# Mutating an antibody Fv against a Nocardia YtkA-like domain-containing protein

Target sequence: MVVSATSARHSVVLTASNLRVGTTTVELDVKDAQGQPAAPDQVRVEPVMAMMGHAIGAVVATPTEAGHFRAEGVALTMTGQWQITVTLVDRGGTDRLSVPVQVGT

Starting Fv, numbered sequentially along each chain: VH: EVQLQQSGPELVKPGASVKVSCKASGYTFTSDGIYWVKQSHGKSLEWIGYIRLKTGVTSYNQKFKGKATLTVDKSSSTAFMHLNSLTSEDSAVYYCARRDYGKGKLEEYWGQGTSVTVSS VL: DIVLTQSPASLAVSLGQRATISCKASQSLILQTKNFLNWYQQKPGQPPKLLIYAGSNLQSAIPARFSGSGSGTDFTLNIHPVQEEDAATYYCQQSRASPLTFGGGTKLEIK

Structure prediction before any mutation:
Amino acid sequence: MVVSATSARHSVVLTASNLRVGTTTVELDVKDAQGQPAAPDQVRVEPVMAMMGHAIGAVVATPTEAGHFRAEGVALTMTGQWQITVTLVDRGGTDRLSVPVQVGT
Amino acid sequence: EVQLQQSGPELVKPGASVKVSCKASGYTFTSDGIYWVKQSHGKSLEWIGYIRLKTGVTSYNQKFKGKATLTVDKSSSTAFMHLNSLTSEDSAVYYCARRDYGKGKLEEYWGQGTSVTVSS
Amino acid sequence: DIVLTQSPASLAVSLGQRATISCKASQSLILQTKNFLNWYQQKPGQPPKLLIYAGSNLQSAIPARFSGSGSGTDFTLNIHPVQEEDAATYYCQQSRASPLTFGGGTKLEIK
């Protein structure tokens, strides 16, 4: 699954290894507003189930190289509609992007 | 047994274009990226850019934007680098390399290199 | 761009002794407590081979006589004991920021 989101400050291409109940690995390619690979000081990935309320908690993505981040063990605990919220923290502050995903069995 | 096989050497005239191929085998390529590196004779290595095989997402060294174009063919597990408007300064060995990140470990595999010679 | 300065440009080391190669970065290579500095070995006519990643992590199948140390802007590759097959050029490379950059290289000779 490949999904993307764009804000005024960043664009993110997000790849999930699977979208089934259980854990998944999320990979992110992050670019700044000029289309260059960005290296925010922190990248958090938080799955939020829209119908059931609270998220389980954010996973801090590990940087692998300039512009690329990897979050392992992202928990998707139920089938249904989720939002994956990506939080980017750098010197300019905090930026948030969300992508909708459908989790199957 | 990951292998990267690059296309053969190129001898071309100034102003021509060349397309270097890098075929991956022996591992799942869909989660990985291919890096392209230039090495001029007797000089250090220069990073050209990166392409993810699964998504086609690219990143370029600004020095090579407009000179190099990176693409992929998922069906053949092959990455390509197209160099345009060649000059003698483009004469070099060009490498593709694959980086795999898993469980916090980096594994890296290199192609054998492709010599490009631009002669007038 | 992050400039990587290697020293010395070349060195000759006796068989069995220690080779020490320095790499200094123009800015810190730390992101989230990790150092984004790699070391490569290259022999004539061959592609580079990754030795050390993230400052100090030994790549699979690389002998333990290779080690990396340092943090932030100052990094060291050590080879001890030096063997004849270690004659090569060594490069540091950073992945902290785009563009990825390499050091100028250090040629190791066995005397």
């Amino acid at each position: 699954m490949v999904v993307s989101a764009t804000s005024a400050r960043h664009s993110v291409v997000l790849t999930a290894s699977n979208l089934r109940v259980g854990t998944t690995t999320v990979e992110l390619d992050v670019k700044d507003a000029q289309g260059q690979p960005a290296a925010p000081d922190q990248v958090r990935v938080e799955p939020v189930m829209a119908m059931m309320g609270h998220a389980i908690g954010a996973v801090v993505a590990t940087p692998t190289e300039a512009g690329h981040f990897r979050a392992e063990g992202v928990a998707l605990t139920m089938t249904g509609q989720w939002q994956i919220t990506v939080t980017l923290v750098d010197r300019g502050g905090t930026d948030r992007l969300s992508v909708p995903v459908q989790v199957g069995t | 047994e990951v292998q990267l096989q690059q296309s053969g050497p190129e001898l071309v005239k100034p102003g021509a274009s060349v397309k270097v191929s890098c075929k991956a085998s022996g591992y799942t390529f869909t989660s990985d990226g291919i890096y392209w590196v230039k090495q001029s004779h007797g000089k250090s290595l220069e990073w050209i850019g990166y392409i993810r095989l699964k998504t086609g997402v690219t990143s370029y060294n600004q020095k090579f934007k407009g000179k190099a174009t990176l693409t992929v063919d998922k069906s053949s597990s092959t990455a390509f680098m197209h160099l345009n408007s060649l000059t003698s300064e483009d004469s070099a060995v060009y490498y593709c390399a694959r980086r795999d990140y898993g469980k916090g470990k980096l594994e890296e595999y290199w192609g054998q290199g492709t010599s490009v010679t631009v002669s007038s | 761009d992050i400039v990587l300065t290697q020293s010395p440009a070349s060195l000759a080391v006796s068989l069995g002794q220690r080779a020490t190669i320095s790499c200094k970065a123009s800015q810190s290579l730390i992101l989230q407590t990790k150092n984004f500095l790699n070391w490569y070995q290259q022999k004539p006519g061959q592609p580079p081979k990754l030795l050390i990643y993230a400052g100090s992590n030994l790549q699979s199948a690389i002998p333990a006589r290779f080690s990396g140390s340092g943090s932030g802007t100052d990094f060291t590759l050590n080879i001890h004991p030096v063997q004849e097959e270690d004659a090569a050029t060594y490069y540091c490379q950073q992945s902290r920021a785009s563009p990825l950059t390499f050091g100028g290289g250090t040629k190791l000779e066995i005397k």

All structures and effects described here are computed, and none rests on a binding measurement.

## VL K34I

The K34I mutant, in CDR-L1, is predicted to bind worse than the starting design. VL Lys34 only grazes target Thr62 and Pro63, whereas isoleucine packs against Pro63. The added contact does not explain the loss, though this peripheral position may suit a flexible, charged side chain.

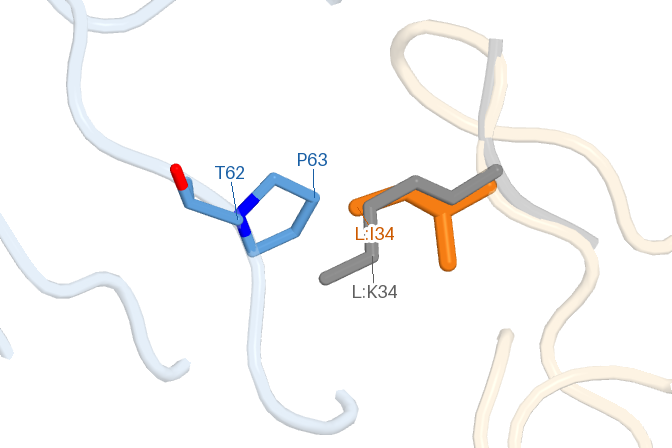
VL K34I beside target Thr62 and Pro63, with the old side chain gray, the new one orange and target residues blue. Each close-up shows one of several predicted models, with close polar atoms joined by dashes; only those that persist from model to model count as bonds in the text.

## VH Y50F

In CDR-H2, Y50F is computed to be unfavorable. VH Tyr50 lies at the margin of target Asp29 and Glu65. Phenylalanine rests against target His68, and VH Arg52 loses its hydrogen bond to that histidine. The tyrosine hydroxyl probably suits these polar surroundings better than a bare ring.

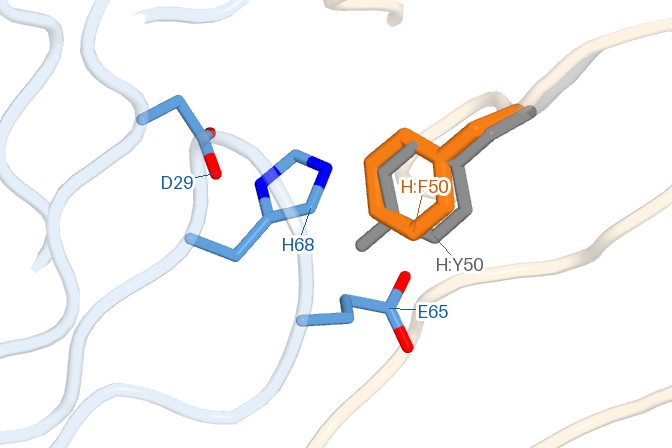
VH Y50F with target Asp29, Glu65 and His68.

## VL S98I

The CDR-L3 mutation S98I is predicted to impair binding. VL Ser98 packs against target Pro37; isoleucine keeps this contact and adds target Ala66. A branched hydrocarbon may be too bulky or too nonpolar here, although the contacts show no clear cause.

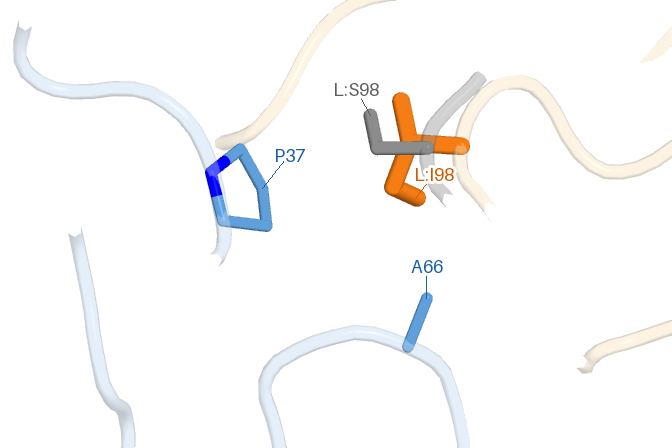
VL S98I with target Pro37 and Ala66.

## VH S59A

S59A, in CDR-H2, is predicted to improve binding. VH Ser59 scarcely reaches target Pro37, but alanine packs against it. A methyl group plausibly suits the nonpolar proline ring, with no hydroxyl to strip of water. This mutant becomes the current lead.

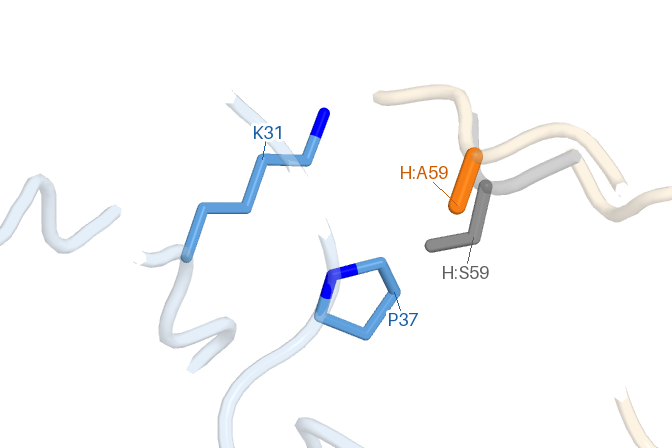
VH S59A with target Lys31 and Pro37.

## VH Y50W

The Y50W mutant is predicted to bind worse than the current lead, in which VH Tyr50 hydrogen-bonds to target Asp29 and His68. Tryptophan packs against both but bonds to neither. VH Ser31 also loses a hydrogen bond to target Glu27, and VH Val57 its contact with Asp29. Together with Y50F, this suggests a preference for a hydroxyl on a ring of moderate size.

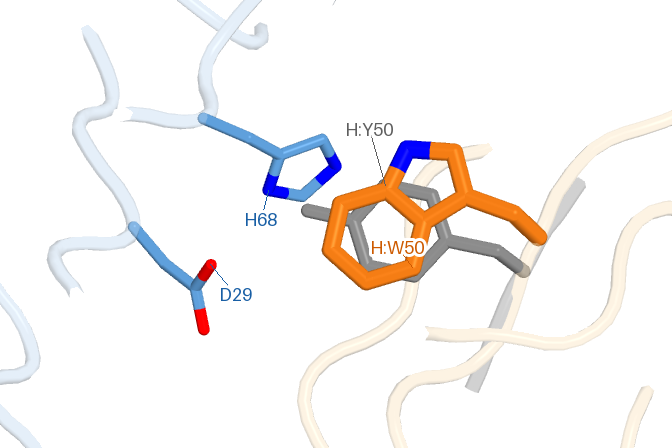
VH Y50W with target Asp29 and His68.

## VH G104N

In CDR-H3, G104N leaves predicted binding about the same. Neither glycine nor asparagine makes a lasting contact with the target, which probably explains the indifference. Glycine is retained.

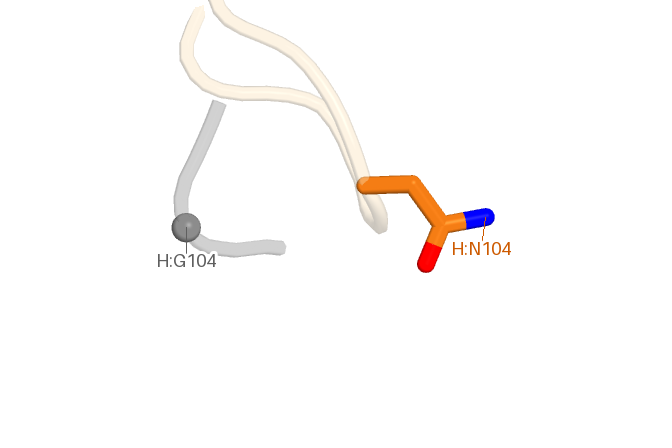
VH G104N, with the old binder laid onto the new pose and no target residue near enough to draw.

## VH T55N

The CDR-H2 mutation T55N is computed to be favorable. Asparagine preserves the packing of VH Thr55 against target Val2 and adds hydrogen bonds to target Thr15 and Asp29. VH Lys54 now packs against Thr15, while VH Tyr50 gives up its bond to Asp29. A short polar side chain without threonine's beta branch appears to fit this strand surface well. The current lead now carries VH S59A/T55N.

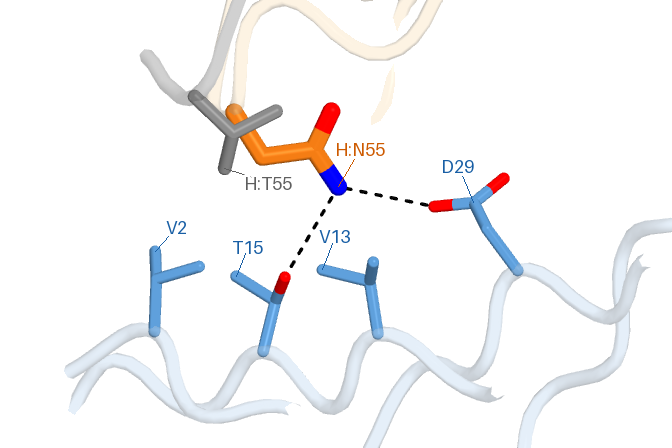
VH T55N with target Val2, Val13, Thr15 and Asp29.

## VH Y101H

With Y101H, in CDR-H3, predicted binding is essentially unchanged. Both rings pack against target Thr64 and Glu65, and both residues hydrogen-bond through their backbone to target Arg70. Histidine trades tyrosine's hydrogen bond to Glu65 for one to the Thr64 backbone, apparently an even exchange. Tyrosine stays.

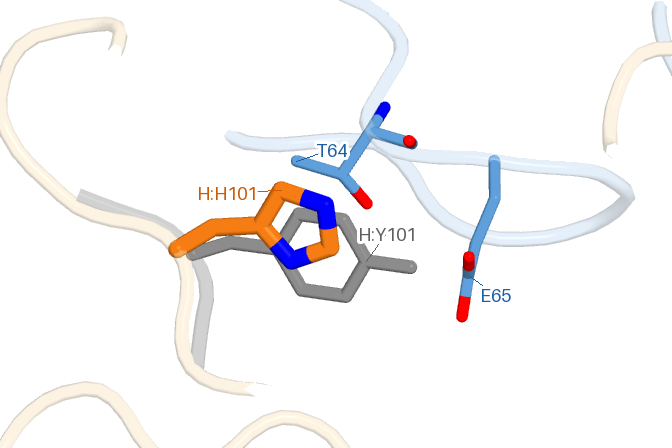
VH Y101H with target Thr64 and Glu65.

## VL R96Y

The R96Y mutant, in CDR-L3, is predicted to bind much worse. VL Arg96 only brushes target Ala39, Asp41 and Ala66, yet with tyrosine the complex cannot be modelled reliably, so new contacts cannot be assigned. Arginine may offer electrostatic attraction to Asp41 or support the loop's shape.

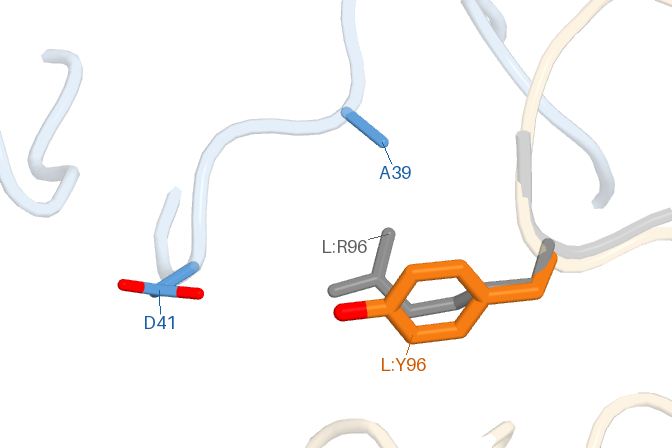
VL R96Y laid onto the earlier design's pose, with target Ala39 and Asp41.

## VH K54R

K54R, in CDR-H2, is computed to be roughly neutral. Lysine and arginine both pack against target Thr15, and their long, positively charged side chains seem interchangeable here. The current lead keeps lysine.

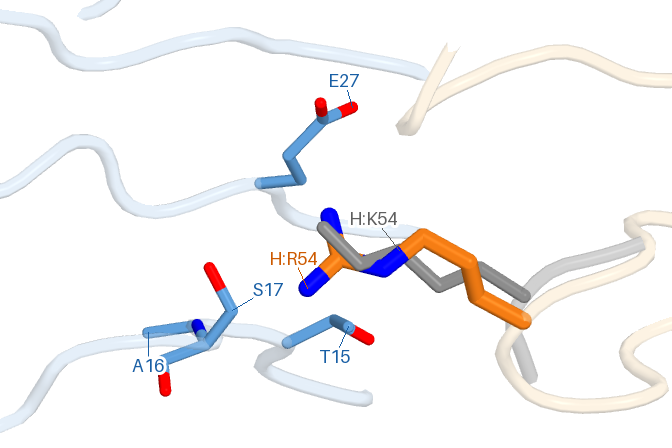
VH K54R with target Thr15, Ala16, Ser17 and Glu27.

## VL L100Y

In CDR-L3, L100Y is predicted to improve binding. VL Leu100 hardly reaches target Ala66, whereas tyrosine packs against target Glu65 and hydrogen-bonds to the Ala66 backbone. Its longer, hydroxyl-tipped side chain seems to bridge a gap. Contacts also appear between VH Tyr50 and target Pro37 and between VL Leu31 and target Ala39, and VL Ser98 gains a hydrogen bond to target Gln36. L100Y joins the current lead.

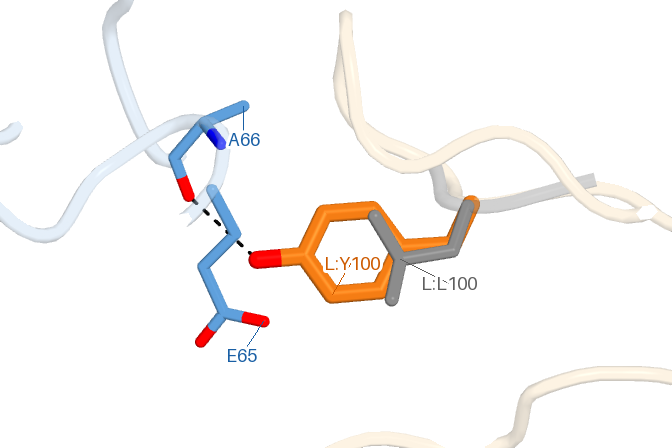
VL L100Y with target Glu65 and Ala66.

## VH N55L

The N55L mutation is computed to be strongly unfavorable. Leucine still packs against target Val2 but cannot make asparagine's hydrogen bonds to target Thr15 and Asp29. The salt bridge from VH Arg52 to target Glu65 also disappears. Placing hydrocarbon against these polar groups is probably costly.

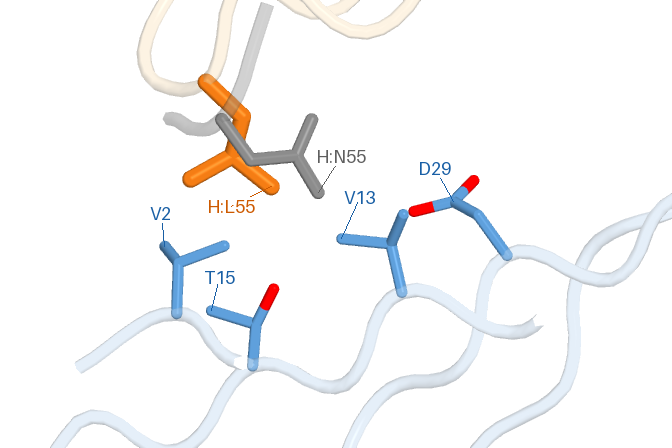
VH N55L with target Val2, Val13, Thr15 and Asp29.

## VH N55S

The N55S mutant is predicted to bind about as well as the current lead. Serine keeps the contact with target Val2 but lacks both hydrogen bonds, while VH Arg52 gains packing against target Asp29. Those bonds therefore seem dispensable when the side chain is small and polar. Asparagine is retained.

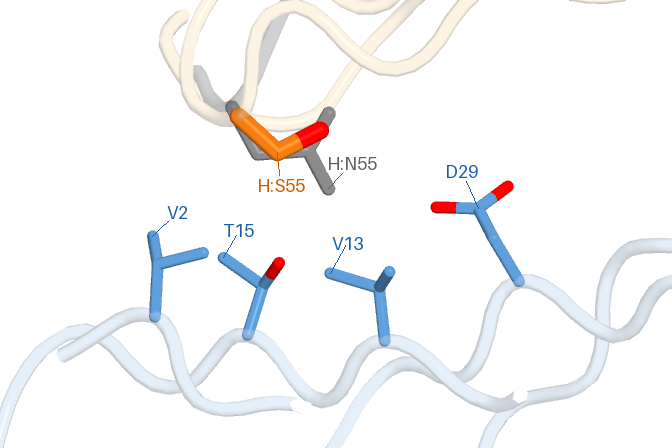
VH N55S with target Val2, Val13, Thr15 and Asp29.

## VL Q32I

Q32I, in CDR-L1, is predicted to impair binding. VL Gln32 hydrogen-bonds to the backbone of target Ala61 and packs against target Pro63. Isoleucine keeps the proline contact but exchanges the bond for packing against target Asp41, whose carboxylate is likely a poor partner for hydrocarbon.

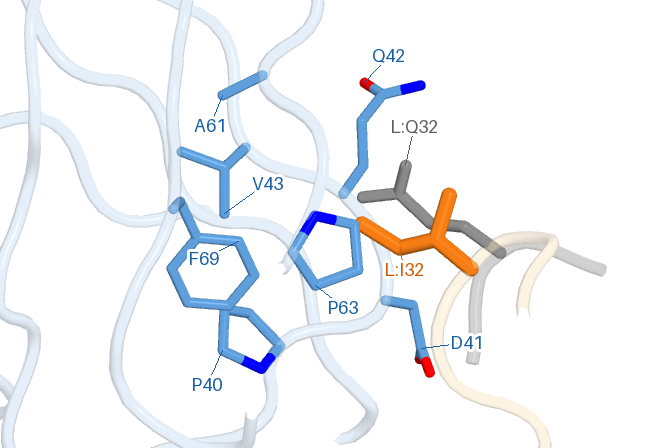
VL Q32I with nearby target residues, including Asp41, Ala61 and Pro63.

## VL Y100W

The Y100W mutant is predicted to bind far worse. Tryptophan still lies against target Glu65 but loses tyrosine's hydrogen bond to the target Ala66 backbone. VH Tyr35 loses both its hydrogen bond and its packing with Glu65, and VL Leu31 leaves target Ala39. Where leucine seemed too short, the broad indole may crowd its neighbors.

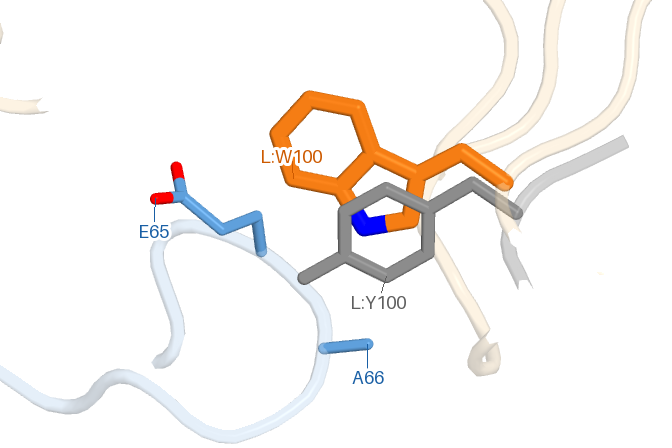
VL Y100W with target Glu65 and Ala66.

## VH N55Q

N55Q is computed to be highly unfavorable. Glutamine keeps the packing against target Val2 and the hydrogen bond to target Thr15, but not the bond to target Asp29. Since serine is tolerated without either bond, the extra length is the likelier cause: polarity alone seems insufficient.

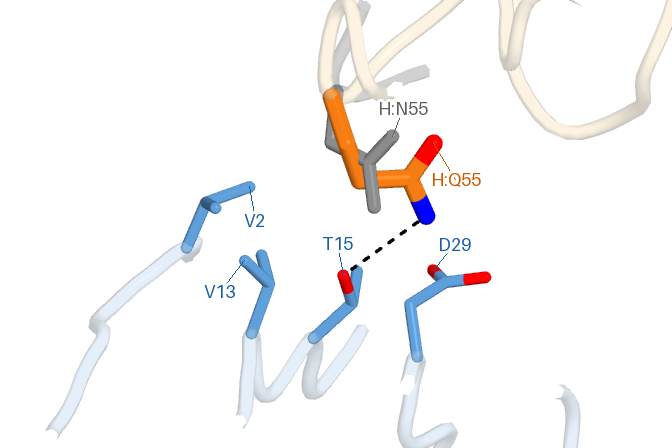
VH N55Q with target Val2, Val13, Thr15 and Asp29.

## VL S95A

In CDR-L3, S95A is predicted to impair binding. VL Ser95 forms a backbone-to-backbone hydrogen bond with target Ala66, whereas alanine holds no stable target contact. VL Phe36 loses its packing against target Thr64 and Glu65, as does VL Tyr100 against Glu65. New contacts from VH Tyr50 to Ala66 and VH Tyr101 to Glu65 apparently fail to compensate. Because alanine has the same backbone atoms, the serine hydroxyl may act indirectly, by positioning the loop.

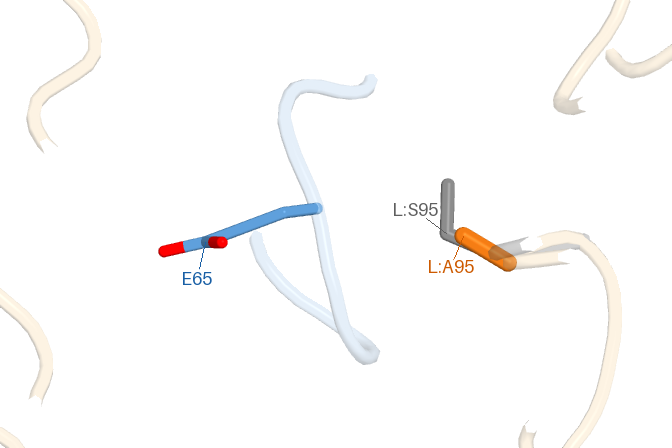
VL S95A with target Glu65.

## The resulting Fv

The best design combines VH T55N/S59A with VL L100Y. It is predicted to bind far better than the starting Fv, and its interface is modelled with confidence.

Final sequence: VH: EVQLQQSGPELVKPGASVKVSCKASGYTFTSDGIYWVKQSHGKSLEWIGYIRLKNGVTAYNQKFKGKATLTVDKSSSTAFMHLNSLTSEDSAVYYCARRDYGKGKLEEYWGQGTSVTVSS VL: DIVLTQSPASLAVSLGQRATISCKASQSLILQTKNFLNWYQQKPGQPPKLLIYAGSNLQSAIPARFSGSGSGTDFTLNIHPVQEEDAATYYCQQSRASPYTFGGGTKLEIK

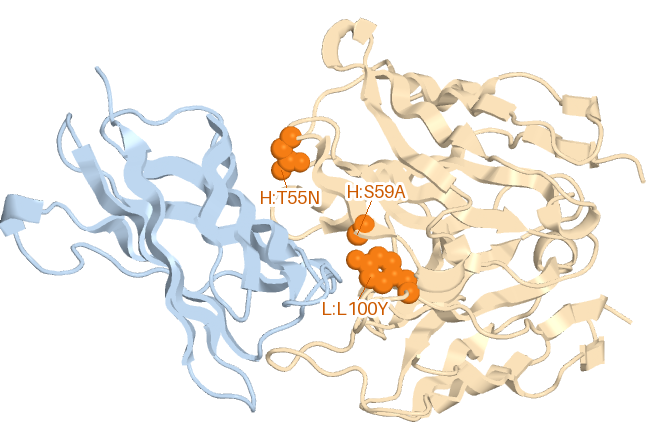
The whole final complex, with the target pale blue, the binder pale orange and side chains that differ from the start as orange spheres.

## What this target wants from a binder

The predictions favor a binder that surrounds target Glu65 with positive charges and aromatic rings. VH Arg52 and Arg99 form salt bridges to it, VH Tyr35 supplies a hydrogen bond, and VL Phe36 and Tyr100 pack against it. Neighboring target backbone offers further anchors: Ala66 for VL Ser95 and Tyr100, and Ala61 for VL Gln32. Tyrosine or histidine serves at VH 101, against target Thr64.

Along the strands bearing target Val2, Thr15 and Asp29, the models prefer a short polar residue, asparagine or serine, at VH 55, and accept lysine or arginine at VH 54. Near target Pro37, they favor alanine at VH 59, serine at VL 98 and tyrosine at VH 50.

The predictions argue against leucine or glutamine at VH 55, tryptophan at VL 100, and phenylalanine or tryptophan at VH 50. They also disfavor isoleucine at VL 32, 34 and 98, despite its added packing. VL Ser95 and Arg96 are best retained, as both appear to matter more than their side-chain contacts suggest.